An exposed helix rich in aromatic side chains poses a problem of shape as much as of hydrophobicity: a binder must displace water from bulky, rigid rings while accommodating the polar groups around them. The site examined here, on a GIY-YIG nuclease family protein from Eubacteriales, combined such a helical surface with neighbouring strand residues.

Target sequence: MAYIYKIVNKINNKVYIGQTTDTVEKRFQEHIAESLRNRSKNRPLYKAFLKYGIENFYIEAIETLPADTATLQQREIFWIAFYKSFCGDSDS

Starting 66-residue minibinder: SEEMRKELKKDTRAFLKEVENNPANMVELRKAFAKMIIKKIKKENGGKFTDADREDFIKIFMEVAQ

Predicted starting complex, target first:
């Protein structure tokens, strides 16, 4: 099984959408570890980890589906567009 | 408000049913749904729809979608 997930910054409610064939918790730990590598500091999620502290973020599965690459890509695109559709007066 | 929360749940159920019945119209249905929800929340919040309002609504959406 695979997952579409969101990582949420509890300070500003900004959301980062992704997919994984691992558990969402394993994926979260991979992101935390990668955020400490020098070559990865410029990625928006990892900049946010460093600025706000990882204790202010959580990961949550949005959808569980078969690990089919085309379906995963379609559902990830849907959820990205869905969250963008609710961007009102400010960036998110 | 509890009345607004009930209305948003009803709107969410209607949206999910329309998408299930008309999957080819997903993009148009989603855009119309989002505009309606934002308009309703702005009406309650003095014309504002913030990131916090969005996350509150997503919680309601997920309660219905589960």
């Amino acid at each position: 099984m695979a997952y579409i997930y969101k990582i949420v910054n509890k300070i500003n409610n900004k959301v980062y959408i992704g997919q994984t064939t691992d558990t969402v918790e394993k994926r979260f730990q991979e992101h935390i570890a990668e955020s400490l590598r020098n070559r990865s500091k410029n990625r928006p999620l990892y900049k946010a980890f460093l600025k706000y502290g990882i204790e202010n973020f959580y990961i949550e599965a949005i959808e569980t589906l078969p690990a089919d690459t085309a379906t995963l890509q379609q559902r990830e695109i849907f959820w990205i567009a869905f969250y963008k559709s609710f961007c009102g007066d400010s960036d998110s | 408000s509890e009345e607004m929360r009930k209305e948003l749940k009803k709107d969410t159920r209607a949206f999910l049913k329309e998408v299930e019945n008309n999957p080819a119209n997903m993009v148009e249905l989603r855009k119309a749904f989002a505009k309606m929800i934002i308009k309703k929340i702005k009406k309650e919040n003095g014309g504002k729809f913030t990131d916090a309002d969005r996350e509150d609504f997503i919680k309601i959406f997920m309660e219905v979608a589960q």

All structures and binding outcomes were computed, and none was tested by experiment. Each mutant was made from the best design so far, termed the working design. Residues belong to the binder unless assigned to the target.

## F57->Y

F57, in helix 3, initially rested against target F86. With F57->Y, predicted binding got worse. The mutant could not be placed reliably on the target; the added hydroxyl may have been costly to bury.

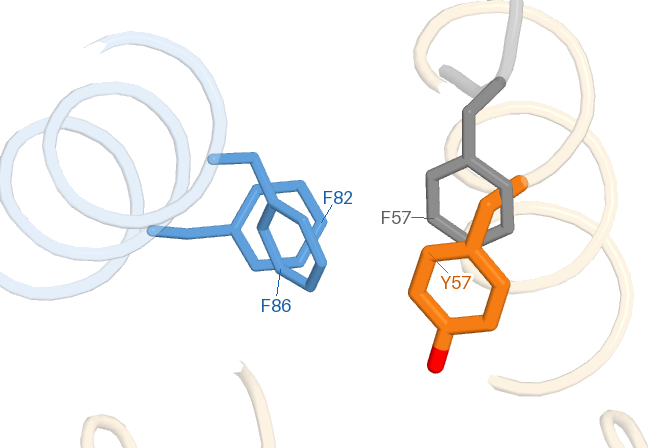
F57->Y near target F82 and F86, with the old side chain gray, the new one orange and target residues blue. The close-ups each come from a single predicted structure, whose polar contacts are dashed; some don't hold up in repeat predictions, and the text doesn't count them.

## R30->W + F57->D

R30, in helix 2, touched target A81 and F82 and hydrogen-bonded to target S85, while F57 met target F86. With both replacements in place, the binder was predicted to underperform the working design. Its position was uncertain. Burying a charge at 57 was a plausible liability, although the bulky tryptophan could also have contributed.

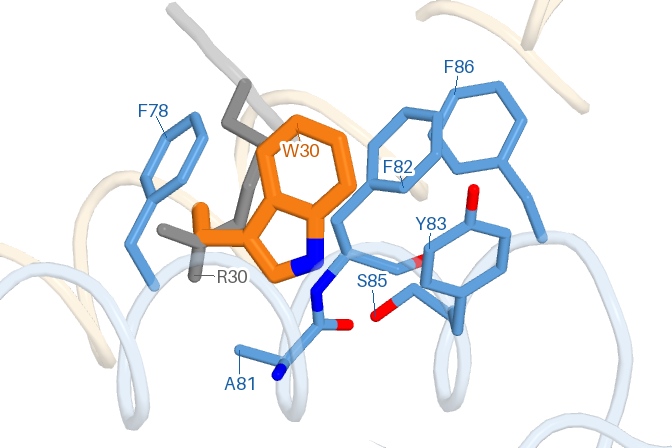
R30->W beside target A81, F82 and S85.

## A34->F + D51->S + I58->P

A34, in helix 2, lay against target S85 and F86; in helix 3, D51 touched target N13, and I58 met target F82 and Y83. In this mutant, modelled binding was diminished, and no dependable complex emerged. Proline may have disrupted helix 3, or phenylalanine crowded the interface.

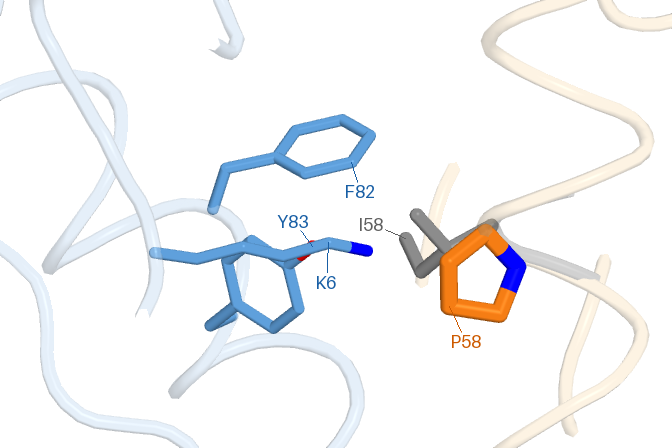
I58->P overlaid on the earlier pose, near target K6, F82 and Y83.

## R30->G

This replacement removed the side chain reaching target A81, F82 and S85. With the working design as the baseline, R30->G lowered predicted affinity. The binding geometry was unresolved, but glycine offers little surface for packing and tends to destabilize helices.

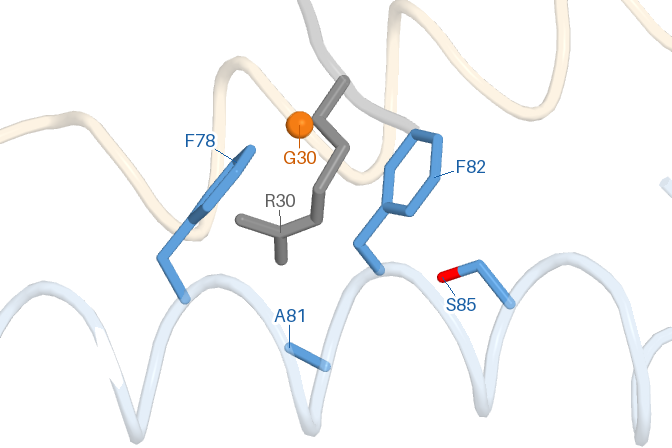
R30->G near target F78, A81, F82 and S85.

## A52->M + F57->L + I58->L

Within helix 3, A52 had no persistent partner, F57 touched target F86, and I58 touched target F82 and Y83. Set against the working design, this mutant was a weaker predicted binder, with no trustworthy placement. Since every replacement was nonpolar, hydrophobicity alone appeared insufficient without the appropriate shape.

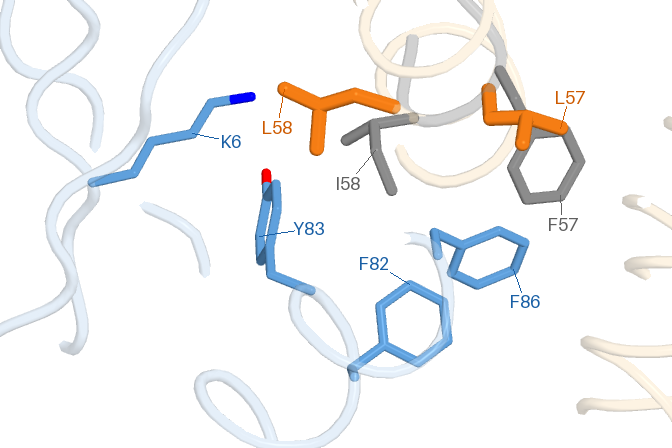
F57->L + I58->L overlaid on the earlier pose, near target F82, Y83 and F86.

## F15->Y + R54->Q + F61->A

F15, in helix 1, made no lasting target contact. In helix 3, R54 hydrogen-bonded to the backbone of target N13 and touched target Y83 and F86, while F61 met target W79 and F82. When these replacements were introduced, computed binding declined. No reliable arrangement was found; losing the F61 ring was one possible cause among several.

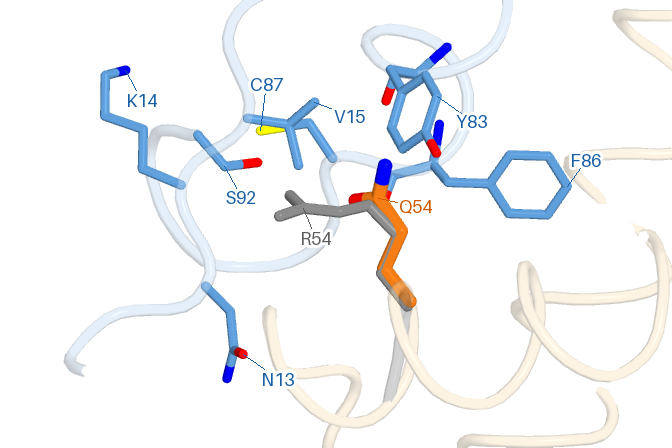
R54->Q overlaid on the earlier pose, near target N13, Y83 and F86.

## F57->I

Here a branched aliphatic group replaced the ring adjoining target F86. For F57->I, predicted binding got worse, and the starting sequence remained the working design. The complex was poorly defined, but together with the tyrosine result this suggested a preference for a flat, wholly nonpolar ring.

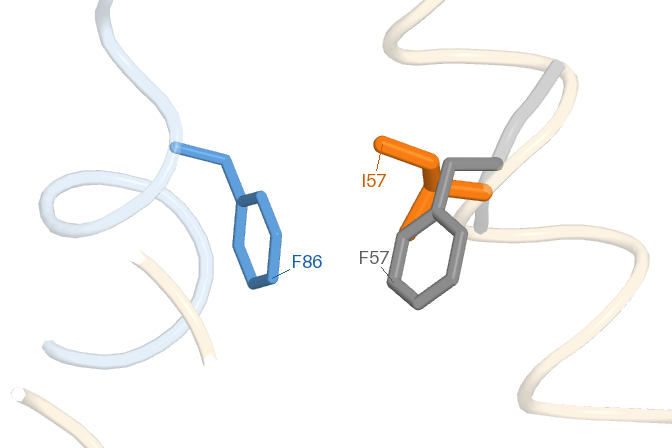
F57->I overlaid on the earlier pose, beside target F86.

## M62->L

M62, late in helix 3, touched I62 on a target strand. With M62->L in place, the binder was predicted to outperform the working design, and the replacement was carried forward. Leucine kept that contact and also reached target W79, probably filling the space between strand and helix more closely.

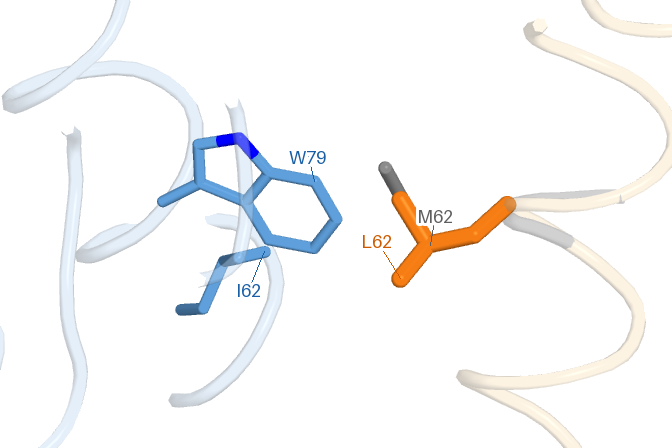
M62->L beside target I62 and W79, with the old binder overlaid on the new pose.

## E55->Q

E55, in helix 3, formed a salt bridge with target K6 and a hydrogen bond with target Y83. In mutant E55->Q, predicted binding was greatly diminished, and the binder had no well-defined position. Glutamine retains glutamate's size but lacks its charge, suggesting that the salt bridge mattered in this working design.

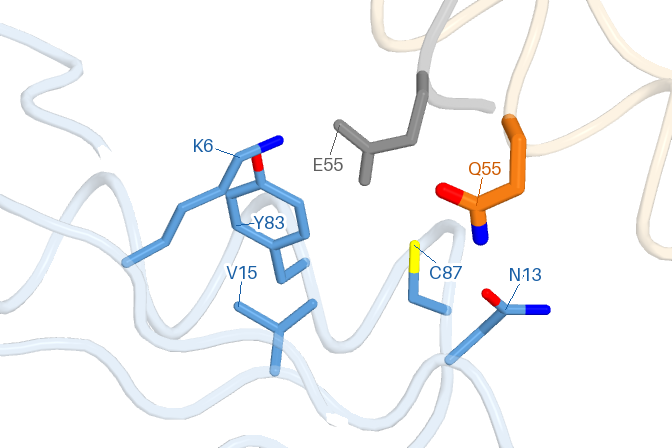
E55->Q near target K6, N13 and Y83.

## R30->V + A65->M

R30 still contacted target A81, F82 and S85, whereas A65, near the end of helix 3, had no regular partner. Relative to the working design, R30->V + A65->M greatly raised predicted affinity, and both were kept.

V30 gave up the hydrogen bond to target S85 but lay against target F78, A81 and F82, and M65 reached target W79. The binder shifted, bringing F15, M26 and V27 onto target F78, I77 and A81, respectively, while F33, F49 and D51 left target F82, F86 and N13. Better nonpolar coverage of the target helix probably explained the gain, although neither replacement could be credited alone.

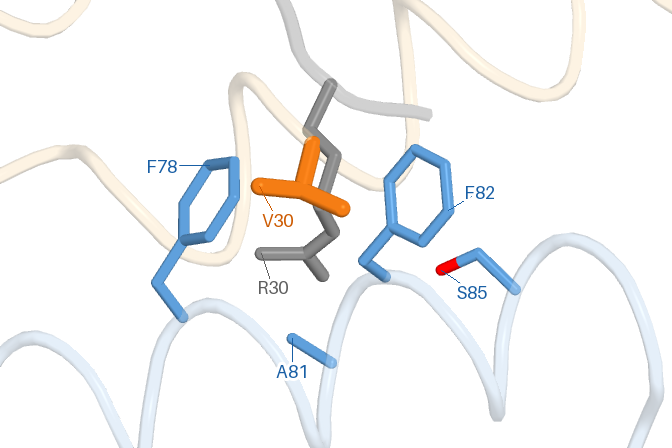
R30->V beside target F78, A81, F82 and S85.

## A24->S + V30->I + L62->M

Loop residue A24 had no stable target contact, V30 met target F78, A81 and F82, and L62 now touched only target W79. Set against the working design, this mutant was a stronger predicted binder and took its place. S24 remained unengaged, I30 kept valine's partners, and M62 touched both target I62 and W79. Isoleucine may have filled its space better, and methionine's reach may have suited the shifted binder, although leucine had been favored earlier.

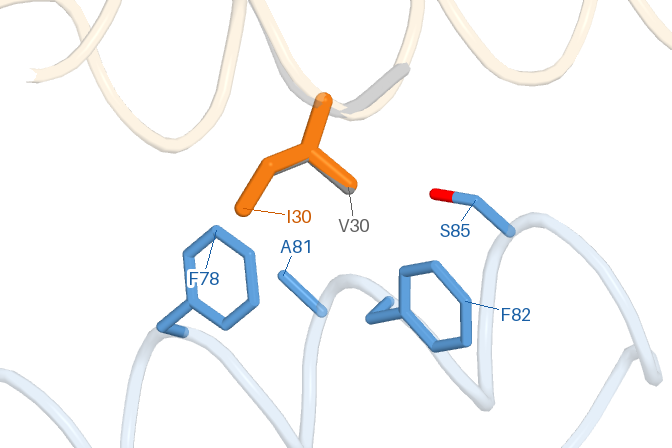
V30->I beside target F78, A81 and F82.

## A34->V + I37->L + K43->P

In helix 2, A34 adjoined target S85 and F86, I37 touched target F86, and K43 had no consistent partner. When these replacements entered the working design, modelled binding declined sharply. No credible complex resulted; crowding at 34, altered branching at 37 or helix distortion by proline could each have contributed.

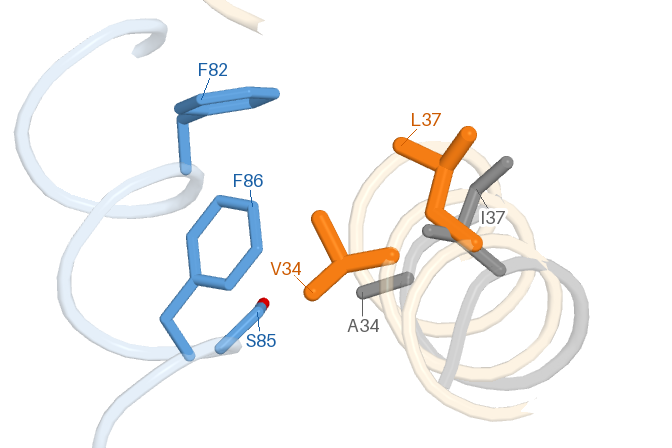
A34->V + I37->L near target F82, S85 and F86.

## I30->V + A34->L

I30 lay against target F78, A81 and F82, and A34 against target S85 and F86. For this pair, predicted binding got much worse. V30 kept the same partners, and L34 added target F82. Around target F86, contacts from F33 and I37 gave way to ones from F49, R54 and I58, and R54 left target C87. Because valine had served at 30 before, the likelier cause was leucine disturbing a close fit, though the effects were not separated.

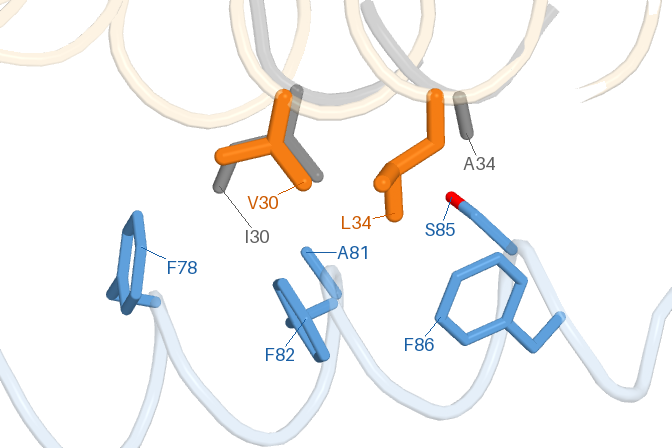
I30->V + A34->L beside target F78, F82, S85 and F86.

## I38->V + I58->M

I38, in helix 2, touched target F86, and I58 met target F82 and Y83. With both replacements in place, the binder was predicted to underperform the working design by a wide margin. M58 retained those partners, but the shorter V38 lost its contact, and V27 left target A81. A looser enclosure of target F86 and methionine's flexibility were both possible costs.

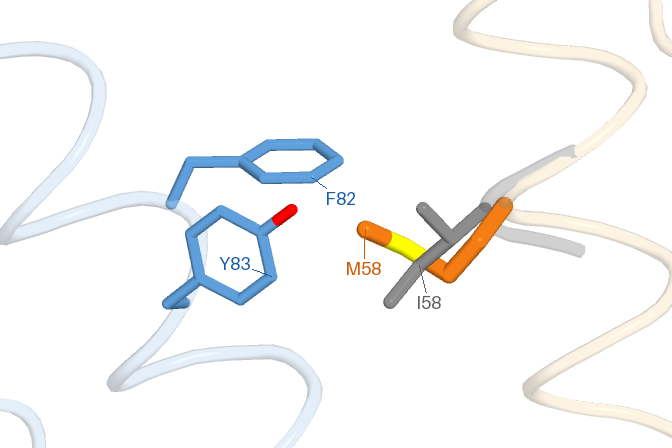
I58->M beside target F82 and Y83.

## F57->D

F57 still lay against target F86. In mutant F57->D, computed binding was severely diminished. Although the geometry could not be established, exchanging a ring for a short carboxylate probably removed packing and put a charge in nonpolar surroundings.

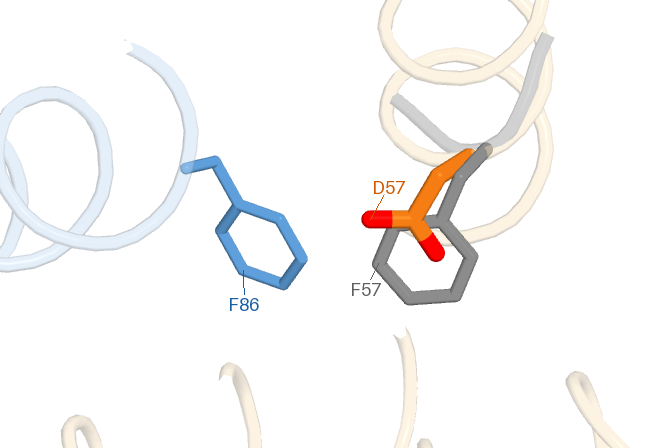
F57->D overlaid on the earlier pose, beside target F86.

## A34->L + F49->N + F57->W

A34 met target S85 and F86; F57 also contacted that ring, which loop residue F49 only grazed. Set against the working design, this mutant was a far weaker predicted binder, without a settled orientation. Larger side chains at 34 and 57 may have overfilled the space, and asparagine may have loosened the loop.

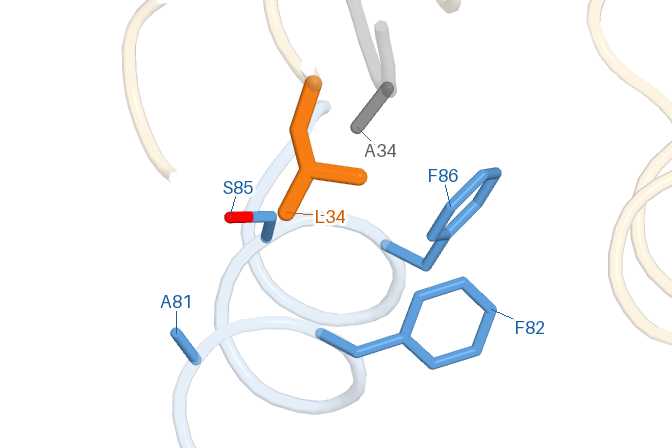
A34->L near target A81, F82, S85 and F86.

## A34->E + I37->M + M65->L

A34 touched target S85 and F86, I37 met target F86, and M65 reached target W79. When these replacements were introduced, predicted binding declined steeply. No reliable contacts were available to explain this, although a larger, charged residue at 34 seemed poorly suited to an aromatic neighbour.

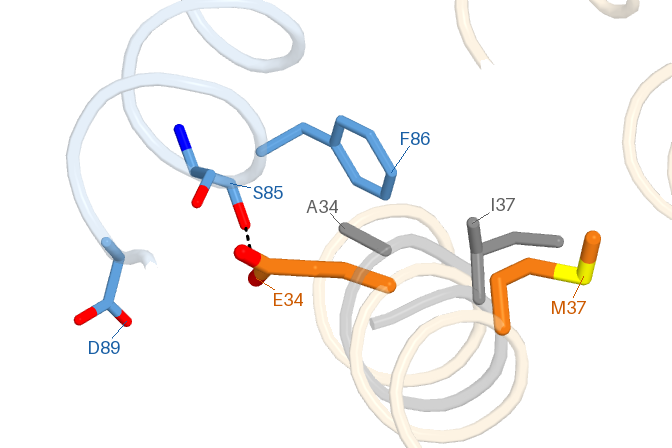
A34->E + I37->M near target S85, F86 and D89.

## The resulting interface

The best design came from mutant A24->S + V30->I + L62->M. Its net changes from the start were A24->S + R30->I + A65->M, and it was predicted to bind far better, through a confidently modelled interface.

Final sequence: SEEMRKELKKDTRAFLKEVENNPSNMVELIKAFAKMIIKKIKKENGGKFTDADREDFIKIFMEVMQ

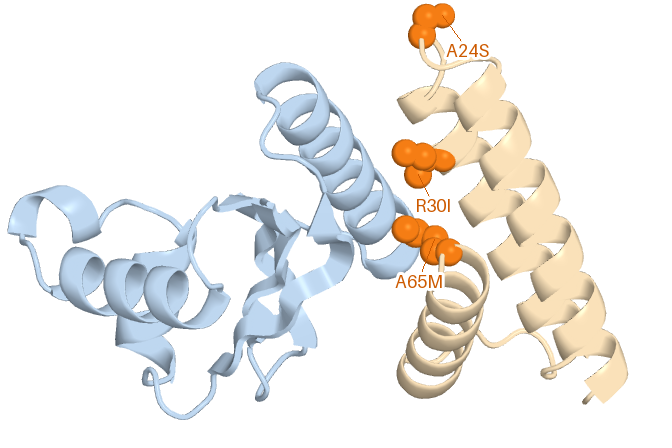
The final complex, with the target pale blue, the binder pale orange and side chains differing from the start as orange spheres.

The predictions favored a closely fitted nonpolar surface over target F78, W79, F82 and F86. At position 30, this meant a branched aliphatic residue facing target F78, A81 and F82, with F15, M26 and V27 extending the patch. Target W79 was best served by aromatic F61 and long nonpolar side chains at 62 and 65, while I58 covered target F82 and Y83. Around target F86, the favored arrangement combined a small alanine at 34, phenylalanines at 33 and 57, and isoleucines at 37 and 38, with R54 hydrogen-bonding to the target backbone. A negative charge at 55 was favored before the binder shifted, although its salt bridge was absent from the final interface.

The predictions argued against glycine at 30 and against tyrosine, isoleucine or aspartate at 57. Less directly, since these changes came only in combinations, they disfavored enlarging 34, shortening 38 or 61, replacing I58 and placing proline in the binding helices.